Scientist: A loop leucine stands out on our target, the Phage XkdN-like protein from Porcincola intestinalis, because two helices of a 70-residue minibinder meet around it.

The target sequence is: METNLNAFMKPELKEEQTITLPGIDAFKDDKGKPIPFILRKLSREKIAEIRENCTTRTIVKDHRTNRPMVSGNRIVYDEQYDSDKAGREIMVECFVQPDLTSEKLRNFYGVQLNSELPDILFRGKDFDYANKCVLIACGLADEETEDEVIKQVKN

The starting binder is: GEEEINRLLDEMERGAKTMKELYGYFYQFILMHTAAPLTDEEEERLKRRFIRVTEKVEKRIEEAERRRAQ

Predicted complex (target, then binder):
Amino acid sequence: METNLNAFMKPELKEEQTITLPGIDAFKDDKGKPIPFILRKLSREKIAEIRENCTTRTIVKDHRTNRPMVSGNRIVYDEQYDSDKAGREIMVECFVQPDLTSEKLRNFYGVQLNSELPDILFRGKDFDYANKCVLIACGLADEETEDEVIKQVKN
Amino acid sequence: GEEEINRLLDEMERGAKTMKELYGYFYQFILMHTAAPLTDEEEERLKRRFIRVTEKVEKRIEEAERRRAQ
């Protein structure tokens, strides 16, 4: 029974799954070519974490008694979801290149939060393109279907 | 479930008037679709609808912006 573990040790399964997409004109290498974007698909666990971080729950109280309202055996909550924060956190976590979690980038641009970097780095049509890259990485758009949009945004 | 996500897609189809609003719906869909306990059939059906609604709404927004620029 102990000898079966080696069959489950496959180096290729340790590799992070990423997709490489064209970069934008704002960031070029020393040969004048846009540096490619590299993105990852987020795990279910990471998405659940982001969703929880962007949801605020407050107890609903009975106005007459000022006590928590209960339905069945459960306290009633009012849930508030911050979709802008969630979108920025998803984008930050999807991008491998540029690394939107880089302390060096935050320090250069004078910001404290990773989520502030997308609006600085991706402006106008480049922001539209960055959002499409996230969709492609998540399997919610095809590269073939998005070719014309990608070309327009790069212009 | 699927019903809740379809209501999100209904809101997106009817209500998104700007690209910023549309991207808000993209990220809500990602969160709900990924976290929900969906069958493979439900998941595929929702992805196909999401793609179709996205194309429709993007075209509508682009046409509206073009008319304002004239």

Colleague: That is target Leu140. The binder's second helix also lies against target Ile90, Val134 and Leu135, while its third reaches target Lys132. All the structures and effects we discuss are predicted rather than measured, so real binding may differ.

Scientist: In the first trial, does H33L/F50L make the binder less sticky toward the target?

Colleague: No, it is predicted to become stickier, and this is now the baseline. In the second helix, Leu33 grazes target Arg44, where histidine has no steady partner. In the third, Leu50 keeps phenylalanine's contact with target Leu140 but loses Leu135. Neighbouring contacts shift too, so neither substitution can take the credit alone.

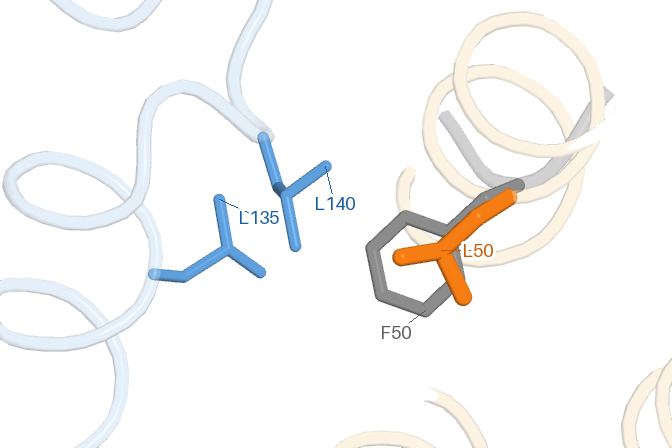
F50L beside target Leu135 and Leu140, with the old side chain gray, the new one orange and target residues blue. Dashes in these pictures mark polar contacts in a single prediction; only those that persist from model to model count as bonds in the text.

Scientist: How does Y27L affect recognition of the target?

Colleague: Predicted recognition suffers greatly. Binder Tyr27 rests against target Gly87, Ile90 and Val134 and hydrogen-bonds to Asn131. With leucine, the binder has no reliable placement. The ring probably fills the space beside the glycine while its hydroxyl reaches a polar partner, a combination leucine cannot supply.

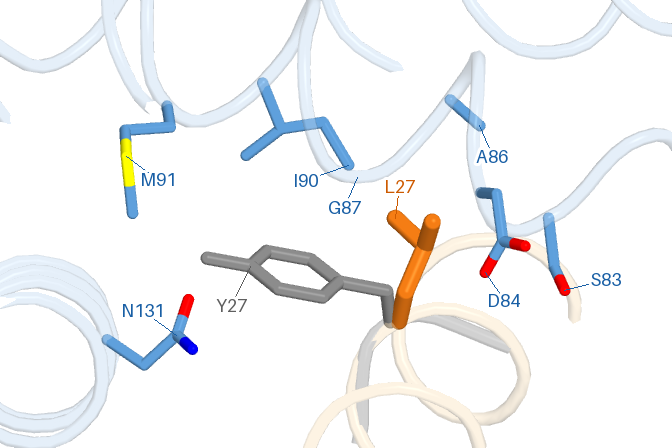
Y27L laid onto the baseline's pose, near target Gly87, Ile90 and Asn131.

Scientist: Does L33Q make the binder stick better?

Colleague: No, predicted binding is worse. Binder Gln33 brushes target Arg44, as leucine does, and also Leu140, while binder Ile51 loses target Ala141. Other contacts appear, so the interface offers no clear explanation. Leu33 stays.

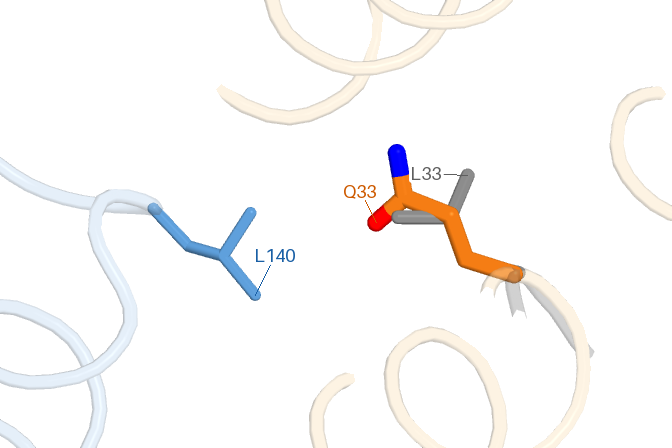
L33Q beside target Leu140.

Scientist: With M19K, does the binder become less sticky?

Colleague: Yes, it is expected to be less sticky. Both side chains lie against target Asp128 from the second helix, but lysine forms no salt bridge despite its opposite charge. Farther away, binder Ile51 loses target Ala141 and Asp142. Placing a positive charge near an acid does not guarantee a useful pair.

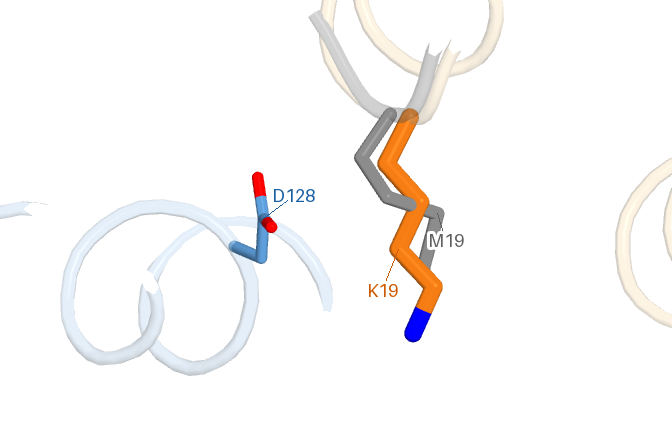
M19K beside target Asp128.

Scientist: What happens to recognition with Y27R/I51L?

Colleague: It suffers badly in the prediction, with no trustworthy bound arrangement. In the baseline, binder Ile51 touches target Leu140, Ala141 and Asp142. Arginine would bring a charge into the largely nonpolar seat of binder Tyr27, a plausible cause, though this trial cannot separate the substitutions.

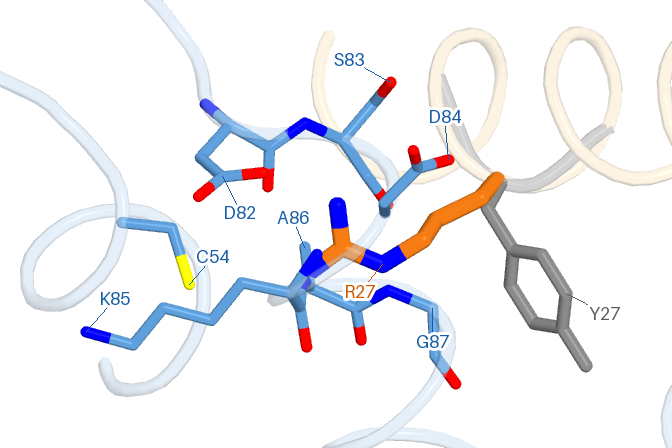
Y27R laid onto the baseline's pose, near target Ser83, Asp84 and Gly87.

Scientist: Does E65Q improve binding?

Colleague: No, modelled binding weakens. Binder Glu65, late in the third helix, forms a salt bridge with target Lys125. Glutamine is similar in size but neutral, and holds no steady contact, which suggests that the charge is what counts.

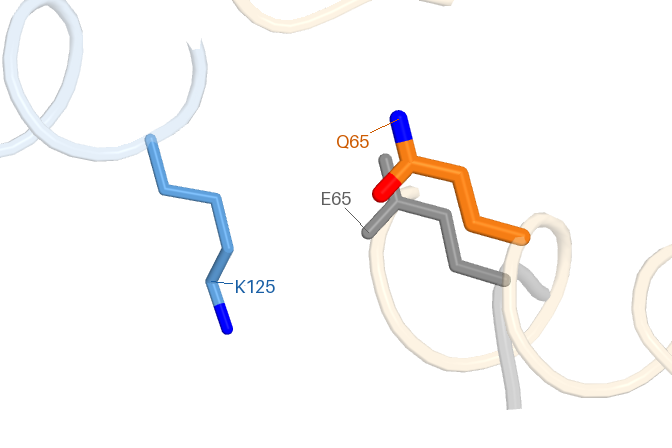
E65Q beside target Lys125.

Scientist: Is the L31M variant less sticky?

Colleague: Yes, it is predicted to be far less sticky. Binder Leu31, in the second helix, sits against target Arg51 and Ala86. Methionine keeps Arg51 and reaches target Ile47, Ile50, Tyr81 and Ile90, but leaves Ala86, and binder Ala35 loses target Arg51. Touching more residues need not mean fitting better; leucine's shape may seat the helix more favorably.

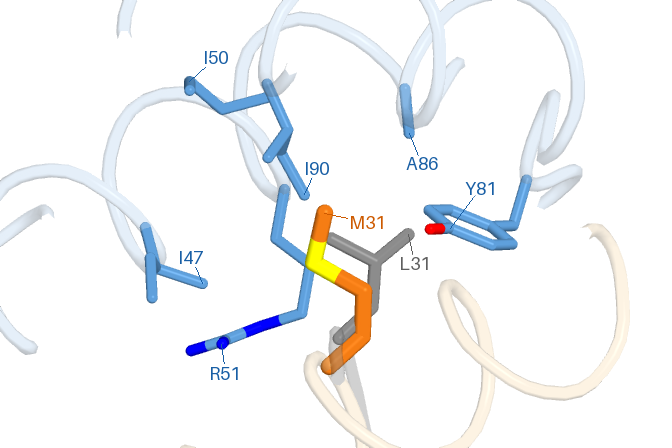
L31M among target Ile47, Ile50, Arg51, Tyr81, Ala86 and Ile90.

Scientist: How does F26W/I51L affect recognition?

Colleague: Computed recognition suffers. Binder Phe26 lies on the nonpolar patch of target Val134, Leu135 and Leu140. Tryptophan keeps Leu135 but otherwise meets the more polar target Asn131 and Lys132. Binder Leu51 only skims target Leu140 and Ala141, where isoleucine fits closely. Either loss of packing could be responsible.

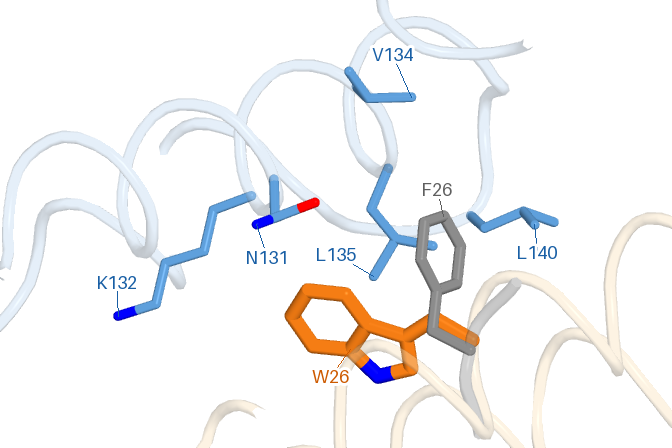
F26W among target Asn131, Lys132, Val134, Leu135 and Leu140.

Scientist: Does M19R/Y23D make the binder stick better?

Colleague: No, predicted binding is much worse, and the binder's position becomes uncertain. In the baseline, binder Met19 touches target Asp128, and binder Tyr23 lies against target Asn131 and Lys132. Aspartate removes that ring and puts an acid near target Asp128, which may hurt, although the arginine could contribute.

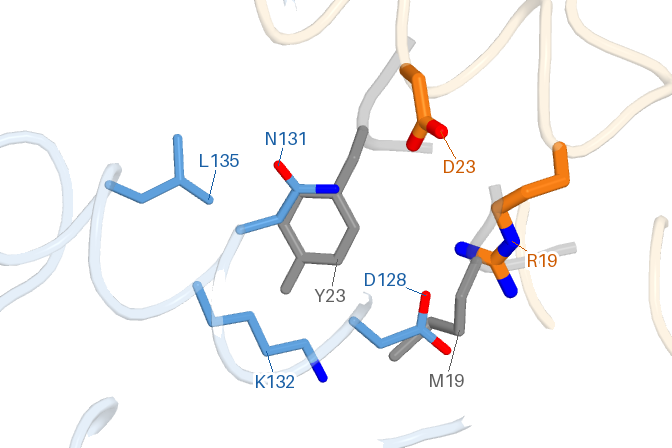
M19R/Y23D near target Asp128, Asn131, Lys132 and Leu135.

Scientist: With Y27H/L31E, does stickiness fall?

Colleague: Yes, it is expected to fall sharply, and no dependable complex emerges. Histidine is shorter than the tyrosine that reaches target Asn131, and glutamate puts a charge where leucine meets target Arg51 and Ala86. Both plausibly spoil nonpolar packing, even with that arginine nearby.

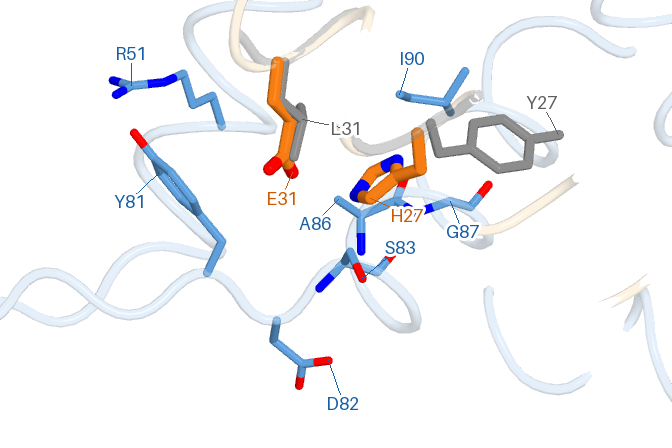
Y27H/L31E laid onto the baseline's pose, near target Arg51, Ala86, Gly87 and Ile90.

Scientist: What does L31I/E58W do to recognition?

Colleague: Predicted recognition suffers greatly. Binder Ile31 keeps target Arg51 but exchanges Ala86 for Tyr81 and Ile90, and binder Ala35 again loses target Arg51. Binder Trp58 lies against target Lys132 without glutamate's salt bridge. The altered branching, the missing charge or both may matter.

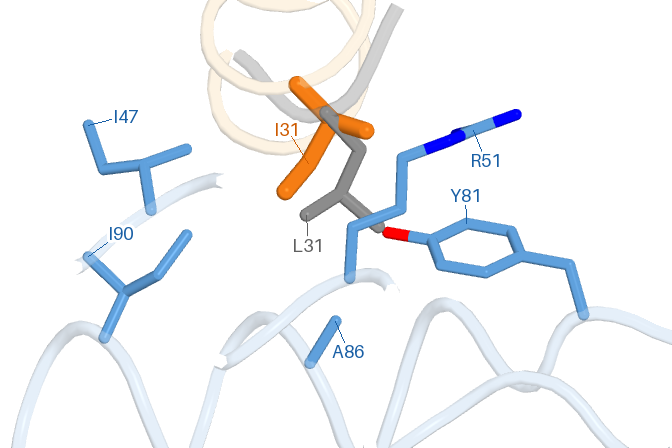
L31I among target Ile47, Arg51, Tyr81, Ala86 and Ile90.

Scientist: Does E43Q help the binder stick?

Colleague: No, computed binding is far worse. Binder Glu43, in the third helix, makes a salt bridge with target Arg44, whereas glutamine finds no lasting partner. Binder Ile51 also loses target Ala141 and Asp142. The charge pair probably anchors this end of the helix.

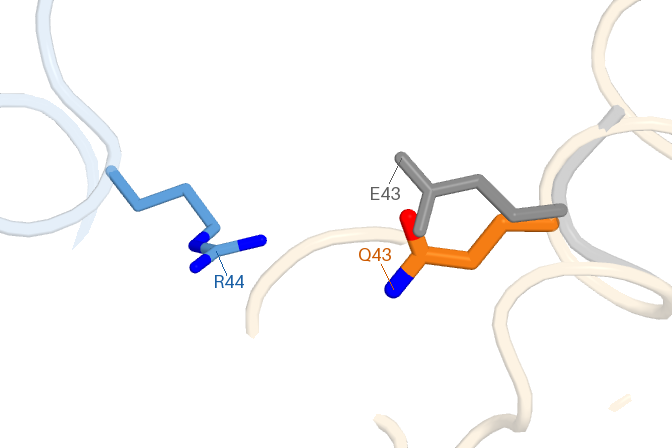
E43Q beside target Arg44.

Scientist: Does I30L/T54F leave the binder less sticky?

Colleague: No, it is predicted to be stickier, and both substitutions join the baseline. Binder Leu30 meets target Ile90 in place of isoleucine's partners, Ile47 and Leu140. In the third helix, Phe54 rests on target Leu135, which threonine hardly reaches. Covering that leucine may help, but the two effects are not separated.

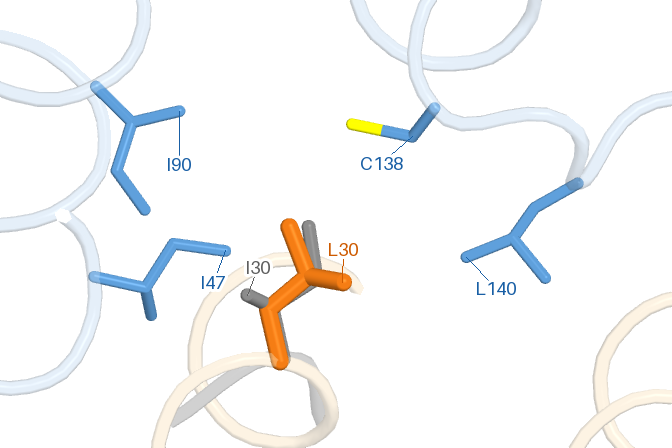
I30L among target Ile47, Ile90, Cys138 and Leu140.

Scientist: How does recognition respond to E55R?

Colleague: Predicted recognition improves, and Arg55 enters the baseline. Binder Glu55, in the third helix, sits near two like charges, target Asp142 and Glu144. Arginine lies against both, forms salt bridges with them and hydrogen-bonds to target Thr145. It appears to turn repulsion into attraction.

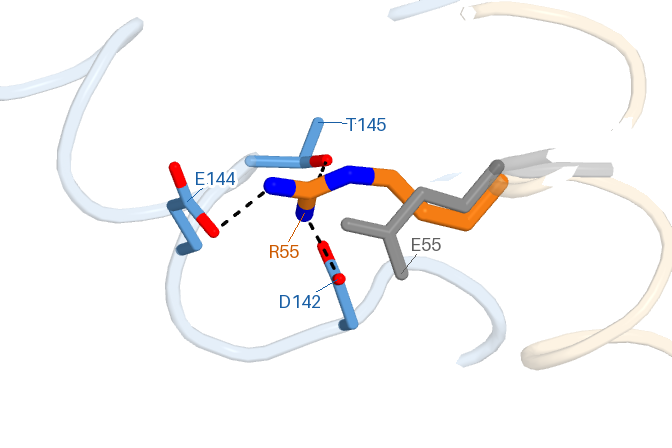
E55R beside target Asp142, Glu144 and Thr145.

Scientist: Does F26W/A35G make the binder stick better?

Colleague: No, modelled binding is worse. This time tryptophan keeps phenylalanine's partners and adds target Cys138. Glycine, however, only grazes target Arg51, which alanine rests against. Binder Leu33 loses a backbone hydrogen bond to target Arg44, and binder Thr34 loses packing against target Arg44 and Ala48. Flexible glycine may loosen the end of the second helix, though tryptophan's bulk could also be at fault.

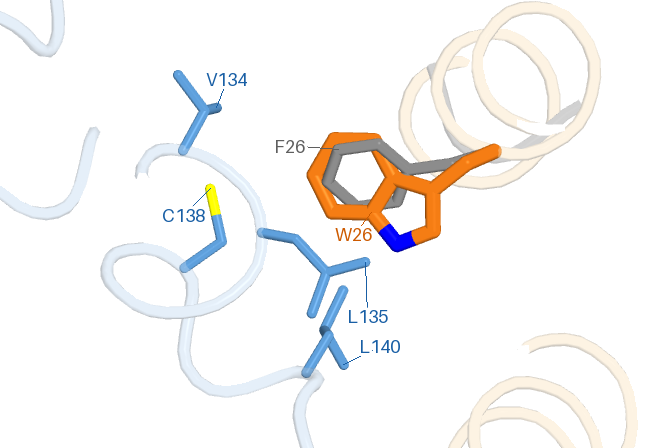
F26W among target Val134, Leu135, Cys138 and Leu140.

Scientist: Is the binder less sticky with E43W/F54L?

Colleague: Yes, less sticky in the prediction. Binder Trp43 gives up the salt bridge to target Arg44 and gains no steady contact. Binder Leu54 still meets target Leu135, with a smaller side chain. The lost bridge echoes E43Q, but the share of each substitution is unknown.

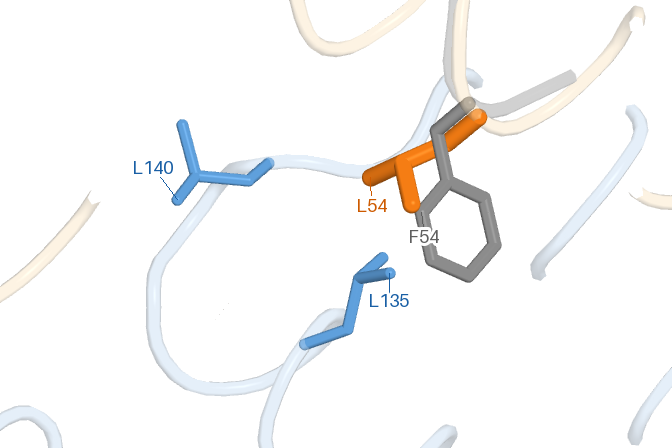
F54L beside target Leu135 and Leu140.

Scientist: What is the effect of K20N/G24T on recognition?

Colleague: Predicted recognition looks essentially the same, so the baseline stays. In the second helix, Asn20 loses lysine's faint contact with target Asp84. Binder Thr24 hydrogen-bonds to that aspartate, whereas glycine only brushes target Ser83. The changes may offset each other, or both may matter little.

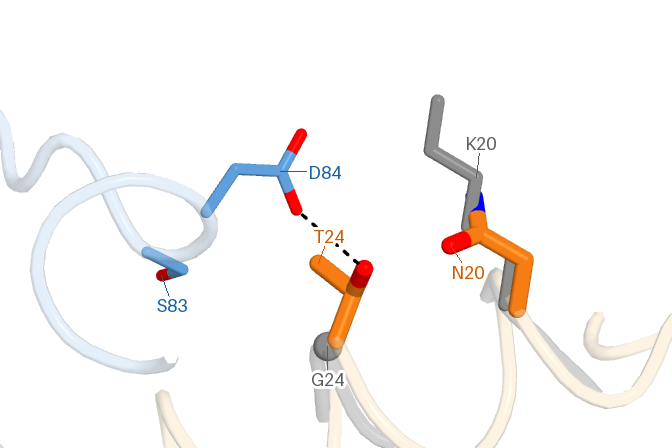
K20N/G24T beside target Ser83 and Asp84.

Scientist: Does Y23F improve binding?

Colleague: No, predicted binding stays roughly where it is, and Tyr23 is kept. Phenylalanine loses the hydrogen bond to the backbone of target Lys132 but still lies against Asn131 and Lys132, and adds Asp128. The hydroxyl seems dispensable.

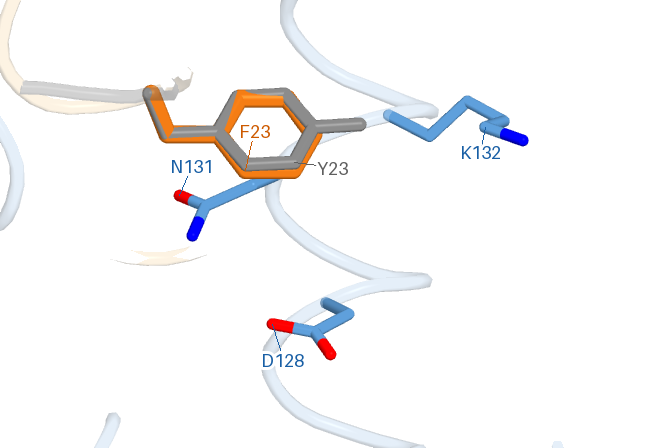
Y23F beside target Asp128, Asn131 and Lys132.

Scientist: Which design comes out best overall?

Colleague: The one carrying I30L/H33L/F50L/T54F/E55R. It is predicted to bind far better than the start, with a confidently modelled interface.

Its sequence is: GEEEINRLLDEMERGAKTMKELYGYFYQFLLMLTAAPLTDEEEERLKRRLIRVFRKVEKRIEEAERRRAQ

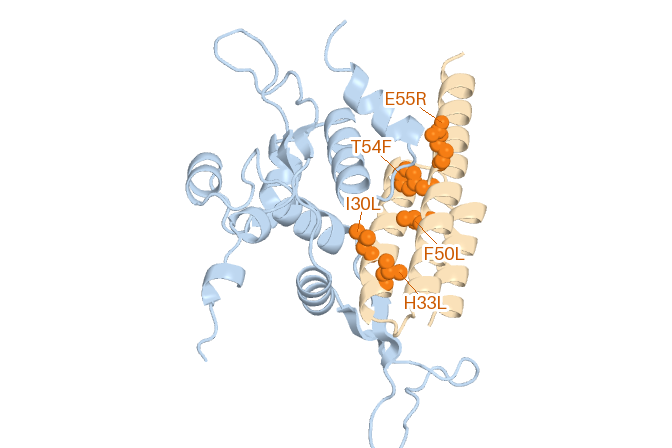
The whole final complex, with the target pale blue, the binder pale orange and side chains that differ from the start as orange spheres.

Scientist: So what does this target want from a binder?

Colleague: The predictions favor a closely fitted nonpolar core. On the second helix, that means Tyr27 against target Gly87, Ile90 and Asn131, Phe26 on target Val134, Leu135 and Leu140, and Leu31 beside target Arg51 and Ala86. Binder position 23 accepts a ring with or without its hydroxyl, and binder Thr34 and Ala35 meet the target helix bearing Arg51. On the third helix, Leu50 and Ile51 cover target Leu140, and Phe54 covers target Leu135, although the gains involving binder positions 30, 33, 50 and 54 come only from paired substitutions.

Around that core, the predictions favor complementary charges: binder Glu43, Glu58 and Glu65 facing target Arg44, Lys132 and Lys125 respectively, and binder Arg55 facing target Asp142 and Glu144. They disfavor removing those salt bridges, replacing binder Tyr27 or reshaping binder Leu31, as well as lysine at binder position 19 and glutamine at 33. Both variants with tryptophan at binder position 26 also fare worse, each alongside another substitution. Matching shape and charge appears to count for more than simply adding contacts.